# Antibody Fv design against putative pterin-4-alpha-carbinolamine dehydratase

Target, putative pterin-4-alpha-carbinolamine dehydratase: MLCSCMGLAKLSDEQIQTALQDLEGWSVVDGKLHKEFQFSDFNEAFGFMARASMHIEKMNHHPEWFNVYNKLVVDLMTHDASGITENDTNLAKILNSL

Starting Fv, numbered sequentially along each chain: VH: EVQLQQSGAELVRPGALVKLSCKASGFDIKLYAIHWVKQRPEQGLELIGWIDPFNGKIIYDPKFQDKASITADTSSNTAYLQLSSLTSEDTAVYYCARTDHRSPAYWGQGTTLTVSS VL: DIKMTQSPSSMSASLGESVTITCKASRDISFYLSWYQQKPWKSPKTLIYYAIMLYDGVPSRFSGSGSGQDYSLTISSLESDDTATYYCLQYDEDPYTFGSGTKLELK

All structures were modeled, and every binding outcome is a prediction from those models rather than a measurement.

## Trial 1: VH Arg102 to Thr

Mutating VH Arg102 to Thr greatly reduced predicted binding. In the parent, this CDR-H3 arginine formed a salt bridge with target Glu36, lay against target His34 and made a backbone hydrogen bond to target Asp30. The mutant could not be placed reliably on the target. Threonine is short and neutral, so the lost reach and charge were the likely cause. The starting design remained the parent.

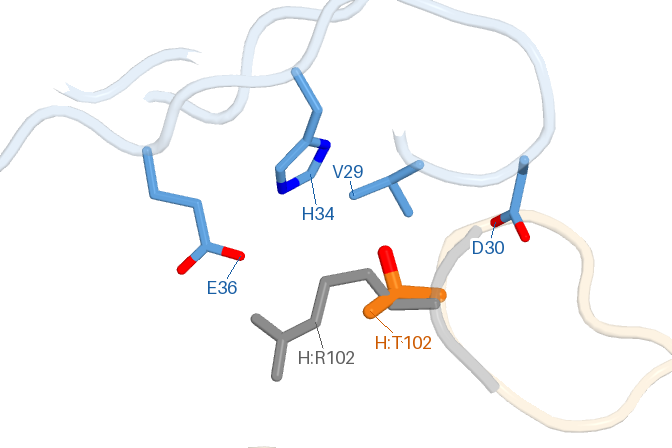
VH Arg102 to Thr beside target Asp30, His34 and Glu36, with the old side chain in gray, the new one in orange and target residues in blue. Here and below, any dashes link polar atoms that lie close in one sampled model; the text follows the consensus of the predictions, so the two can differ.

## Trial 2: VH Phe54 to Tyr and VL Asp92 to Tyr

With VH Phe54 and VL Asp92 both changed to Tyr, predicted binding was reduced. Phe54, in CDR-H2, had rested against target Asp13, Ile16 and Gln17 on a helix and Val28 on a strand. Asp92, in CDR-L3, had only grazed target Lys71. No dependable model of the complex emerged, so the loss could not be traced to either tyrosine, and both were dropped.

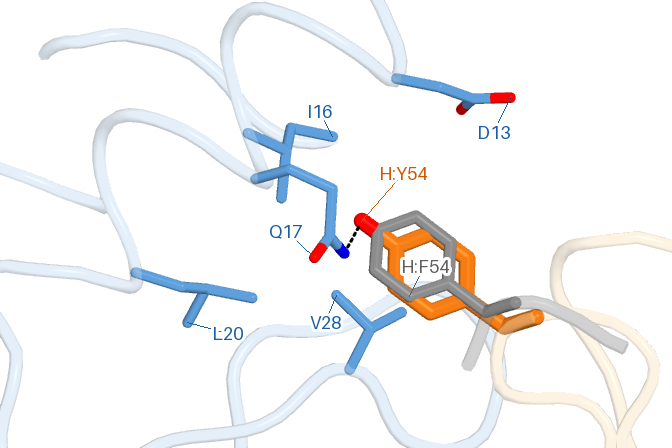
VH Phe54 to Tyr, with target Asp13, Ile16, Gln17, Leu20 and Val28.

## Trial 3: VL Ile52 to Val

VL Ile52 to Val left predicted binding essentially unchanged. The shorter CDR-L2 side chain no longer held contact with target Phe66. VL Ser30 also lost touch with target Lys71, and VL Tyr32 with target Val73. These contacts apparently contributed little, but the mutation offered no gain and the parent was retained.

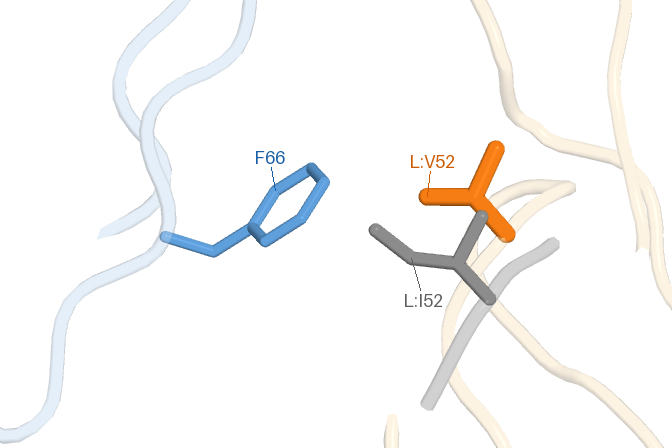
VL Ile52 to Val, with target Phe66.

## Trial 4: VH Thr99 to Ser

Predicted binding improved when VH Thr99 became Ser. Both residues hydrogen-bonded from CDR-H3 to target Asp30, in a loop, but the surroundings shifted. VH Leu31 and Ala33 gained backbone hydrogen bonds to Asp30, while VH Asp100 no longer sat close to its like charge. Backbone hydrogen bonds from VH His101 to Asp30 and from VH Phe54 to target Gln17 were lost.

Removing the methyl group may have let the target loop settle against CDR-H1 with less repulsion. This design became the parent.

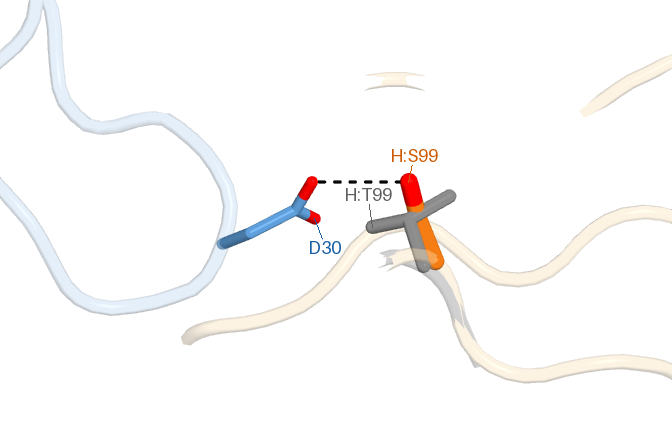
VH Thr99 to Ser, with target Asp30.

## Trial 5: VH Arg102 to His and VL Phe31 to Ile

Combining VH Arg102 to His with VL Phe31 to Ile sharply reduced predicted binding. The arginine had paired with target Glu36, and Phe31 in CDR-L1 had covered target Val68. Histidine is shorter than arginine and mostly neutral, so it would be a poor salt-bridge partner. That fitted trial 1, although the mutant's position was too uncertain to inspect and Ile31 may have contributed. Neither mutation was kept.

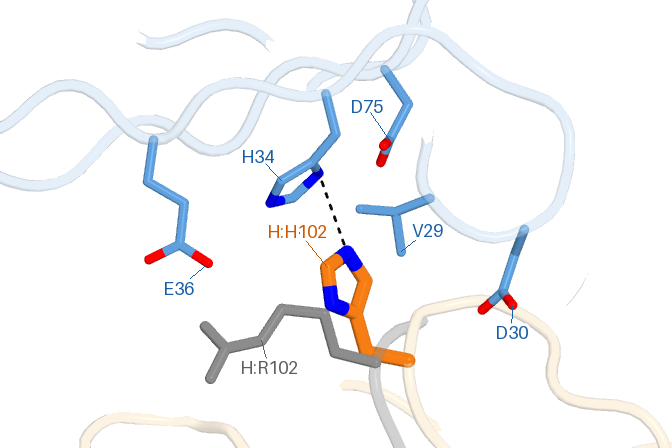
VH Arg102 to His, with target Asp30, His34, Glu36 and Asp75.

## Trial 6: VH Ser99 to Arg and VL Tyr50 to Ile

VH Ser99 to Arg, together with VL Tyr50 to Ile, brought a large reduction in predicted binding. Ser99 had hydrogen-bonded to target Asp30, and Tyr50 in CDR-L2 had lain against target Phe66. The pair yielded no trustworthy binding arrangement. Arginine may have crowded a site suited to a small residue, or the lost aromatic ring may have mattered. The parent stayed in place.

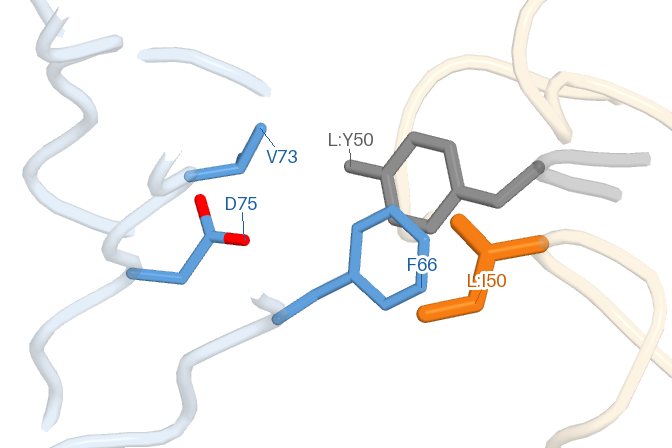
VL Tyr50 to Ile, with target Phe66, Val73 and Asp75.

## Trial 7: VH Leu31 to Tyr

Replacing VH Leu31 with Tyr improved predicted binding. The CDR-H1 leucine had engaged the target through main-chain hydrogen bonds to Asp30 and Gly31. Tyrosine kept these and added both packing and a hydrogen bond with target Asp13. The neighboring VH Lys30 also regained a salt bridge to Asp13, seen earlier in the starting model.

A ring tipped with a hydroxyl probably suited this spot because it could cover surface and donate a hydrogen bond to the acid. Tyr31 was carried forward.

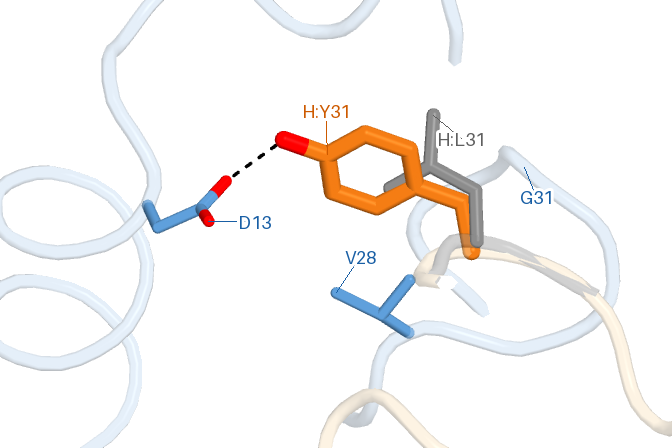
VH Leu31 to Tyr, with target Asp13, Val28 and Gly31.

## Trial 8: VL Ser30 to Gln

Predicted binding held steady with VL Ser30 mutated to Gln. Serine in CDR-L1 had only brushed target Lys71, whereas the longer glutamine packed against it and formed a hydrogen bond. A bond between flexible polar side chains can add little when it merely replaces bonds to water, which may have been the case here. The mutation was not adopted.

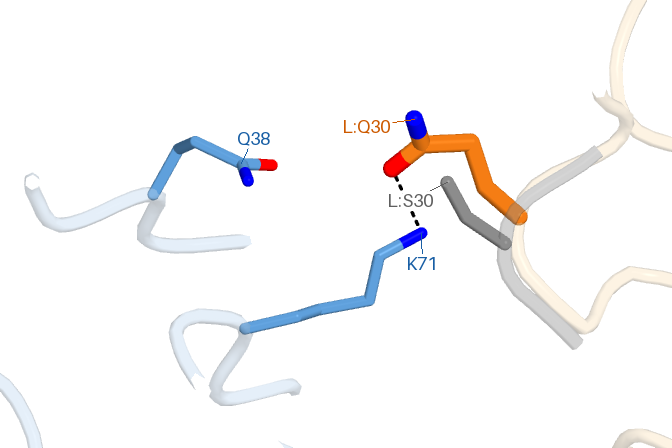
VL Ser30 to Gln, with target Gln38 and Lys71.

## Trial 9: VH Tyr31 to Lys

Changing VH Tyr31 to Lys reduced predicted binding substantially. Lysine formed a salt bridge with target Asp13 and kept the main-chain hydrogen bond to target Gly31. It gave up tyrosine's packing on Asp13 and the main-chain bond to target Asp30. The new charge pair apparently could not make up for the ring's fit, perhaps because VH Lys30 already supplied a positive partner for Asp13. Tyr31 stayed.

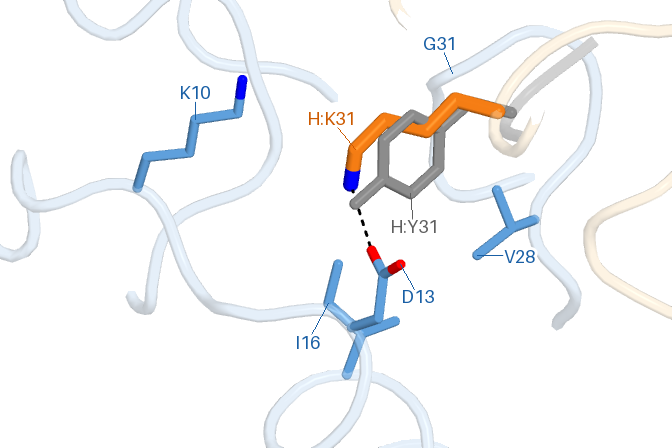
VH Tyr31 to Lys, with target Lys10, Asp13, Ile16, Val28 and Gly31.

## Trial 10: VH Phe54 to Trp and VH Asn55 to Gln

The CDR-H2 mutations VH Phe54 to Trp and VH Asn55 to Gln together improved predicted binding. In this parent, Phe54 contacted target Ile16, Gln17 and Val28. Tryptophan kept those contacts and extended along the target helix to Asp13 and Leu20. Asn55 had made no lasting contact, and Gln55 just skimmed target Ser27, Val28 and Val29.

Fuller coverage of this largely hydrophobic patch was a plausible explanation, but neither mutation was tested alone. Both entered the new parent.

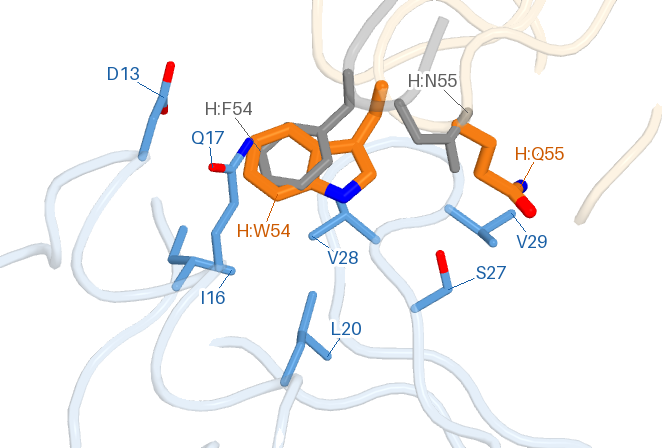
VH Phe54 to Trp and VH Asn55 to Gln, with target Asp13, Ile16, Gln17, Leu20, Ser27, Val28 and Val29.

## Trial 11: VH Tyr32 to Phe

VH Tyr32 to Phe made no appreciable difference to predicted binding. Either CDR-H1 ring lay against target Asp30 and Gly31, which suggested that the hydroxyl was dispensable for packing on this loop. The parent kept its tyrosine.

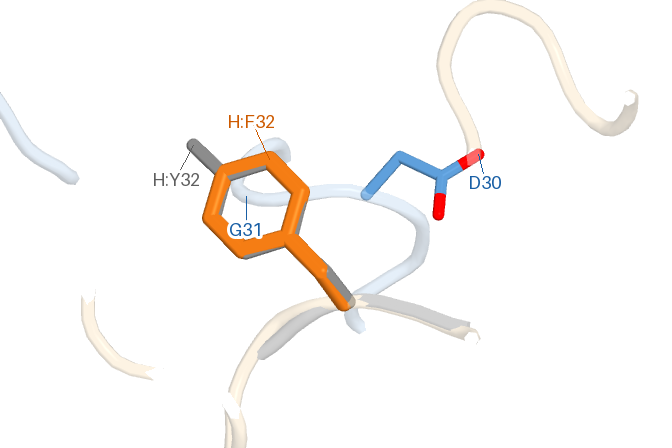
VH Tyr32 to Phe, with target Asp30 and Gly31.

## Trial 12: VH Tyr32 to Phe and VL Asp92 to Asn

Pairing VH Tyr32 to Phe with VL Asp92 to Asn left predicted binding about level. Phe32 again preserved the contacts with target Asp30 and Gly31. Neither Asp nor Asn at VL position 92 touched the target consistently, so removing that charge seemed to matter little. The parent was unchanged.

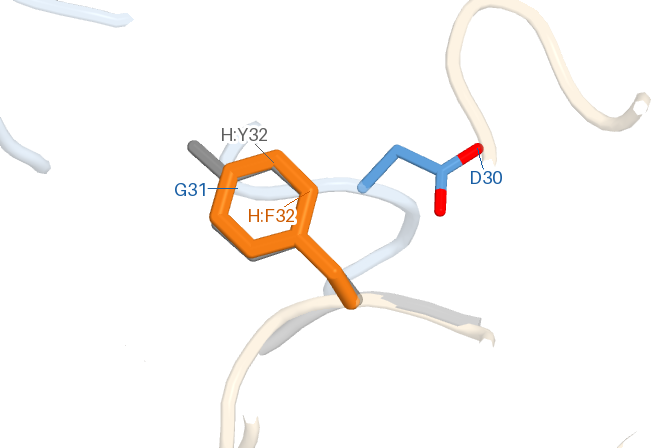
VH Tyr32 to Phe, with target Asp30 and Gly31.

## Trial 13: VH Tyr32 to His and VL Tyr50 to Val

Predicted binding was greatly reduced by VH Tyr32 to His combined with VL Tyr50 to Val. His32 still met target Asp30 but no longer reached target Gly31. Val50 stayed in contact with target Phe66, while VL Ile52 lost its contact there. Smaller side chains may have loosened the fit at both sites, though their effects could not be separated. Both mutations were discarded.

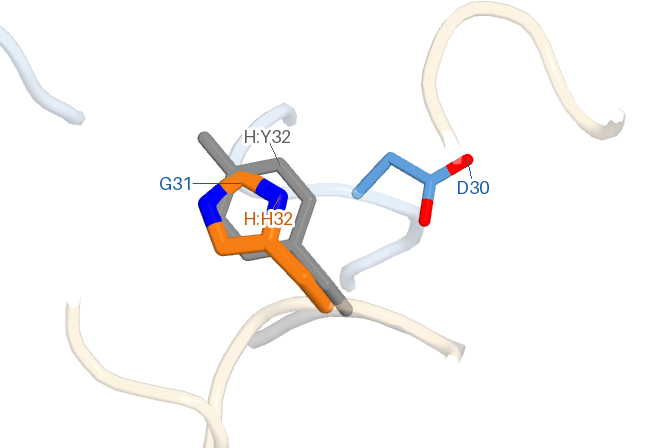
VH Tyr32 to His, with target Asp30 and Gly31.

## Trial 14: VH Tyr32 to Phe and VL Met53 to Arg

With VH Tyr32 mutated to Phe and VL Met53 to Arg, predicted binding was effectively unchanged. Phe32 packed as before. Met53 in CDR-L2 had no persistent target contact in this parent, whereas Arg53 reached target Phe66. Since Phe32 alone had been neutral, the added contact appeared to be worth little. Neither mutation was carried forward.

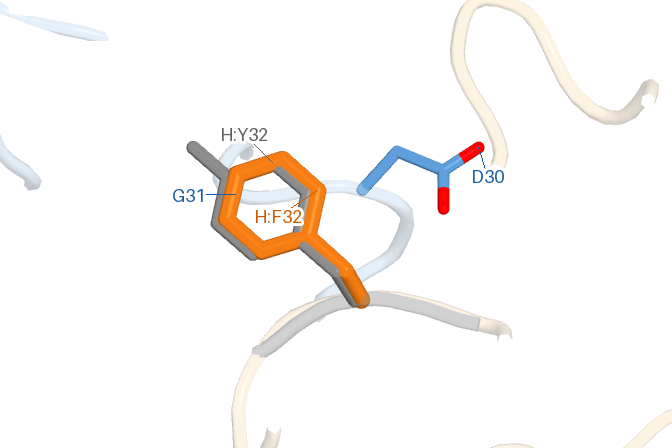
VH Tyr32 to Phe, with target Asp30 and Gly31.

## Trial 15: VL Tyr50 to Asp

A large reduction in predicted binding followed the mutation of VL Tyr50 to Asp. Tyrosine had packed against target Phe66, but aspartate made no stable target contact, and VL Ile52 also came away from Phe66. A short, charged side chain was probably a poor match for this aromatic surface, and nearby target Asp75 may have repelled it. Tyr50 was retained.

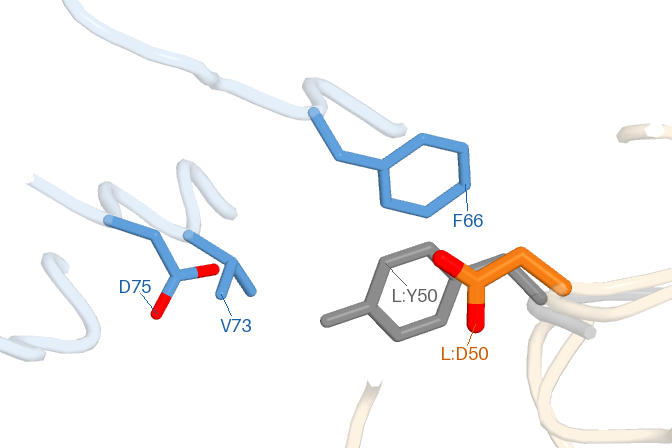
VL Tyr50 to Asp, with target Phe66, Val73 and Asp75.

## Trial 16: VH Arg102 to Phe and VL Ile52 to Trp

Introducing VH Arg102 to Phe and VL Ile52 to Trp severely reduced predicted binding. The modeling did not settle on a credible complex. Phenylalanine could not replace arginine's salt bridge to target Glu36, consistent with the earlier losses at this position. Tryptophan might also have been too bulky where Ile52 had met target Phe66. The parent was kept.

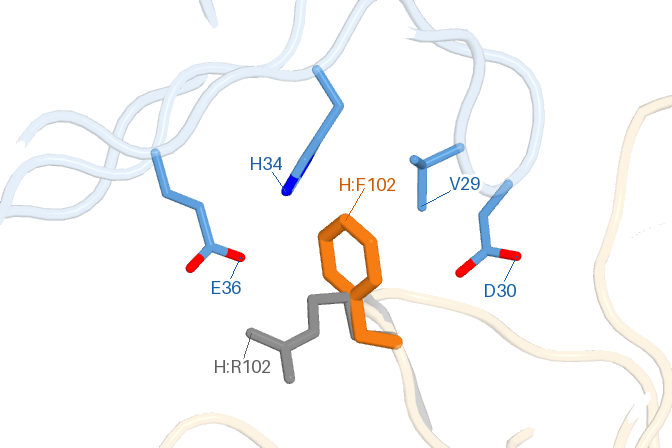
VH Arg102 to Phe, laid onto the earlier design's pose, with target Asp30, His34 and Glu36.

## Trial 17: VL Tyr50 to Lys

VL Tyr50 to Lys reduced predicted binding. Lysine still lay against target Phe66, but VL Ile52 lost that contact. VL Tyr32 also lost its hydrogen bond to target Glu36, and VH Arg102 its packing on target His34. Lysine's long aliphatic stem may explain why it cost less than aspartate, yet it apparently could not support the surrounding interface as the ring had. The mutation was not kept.

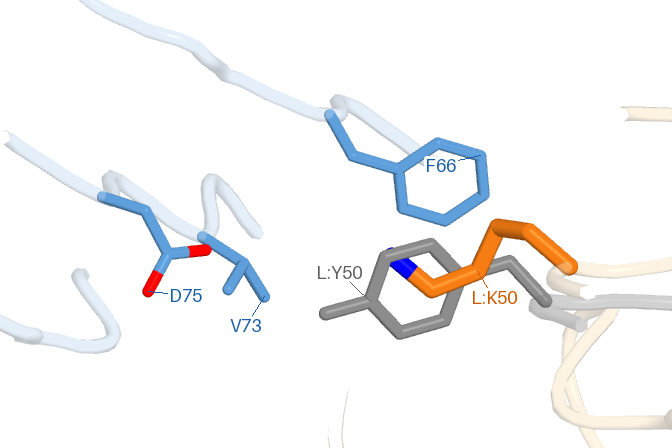
VL Tyr50 to Lys, with target Phe66, Val73 and Asp75.

## Final design

The best design came from trial 10. It carried VH Leu31 to Tyr, Phe54 to Trp, Asn55 to Gln and Thr99 to Ser, with VL unaltered. Its predicted binding was greatly improved over the start, and its interface was modeled with moderate confidence.

Final Fv: VH: EVQLQQSGAELVRPGALVKLSCKASGFDIKYYAIHWVKQRPEQGLELIGWIDPWQGKIIYDPKFQDKASITADTSSNTAYLQLSSLTSEDTAVYYCARSDHRSPAYWGQGTTLTVSS VL: DIKMTQSPSSMSASLGESVTITCKASRDISFYLSWYQQKPWKSPKTLIYYAIMLYDGVPSRFSGSGSGQDYSLTISSLESDDTATYYCLQYDEDPYTFGSGTKLELK

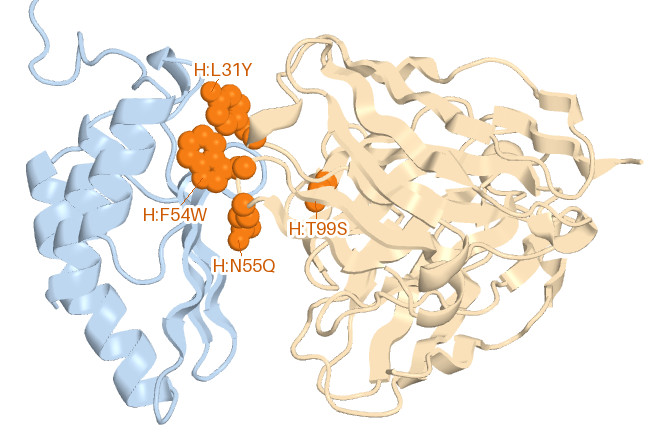
The final complex, with the target in pale blue, the binder in pale orange and side chains that differ from the start as orange spheres.

## What the target wants from a binder

On the target's helix side, the predictions favored aromatic coverage. VH Tyr31 packed against and hydrogen-bonded to target Asp13, with VH Lys30 supplying the salt bridge. VH Trp54 covered target Ile16, Leu20 and Val28, although its benefit was seen only alongside VH Gln55.

At the target's Asp30–Gly31 loop, they favored a small hydrogen-bonding residue at VH 99, where Ser outperformed Thr, and a Tyr or Phe ring at VH 32. CDR-H1 backbone hydrogen bonds completed the fit.

On the target's strands, they favored the length and positive charge of VH Arg102 opposite Glu36, and the ring of VL Tyr50 against Phe66. Every design that replaced either residue had reduced predicted binding, though several carried another mutation as well.

The predictions argued against trading the ring at VH 31 or VL 50 for a charged side chain, even when a salt bridge resulted. Extra contacts from VL 30 to target Lys71, or from VL 53 to target Phe66, brought no predicted gain.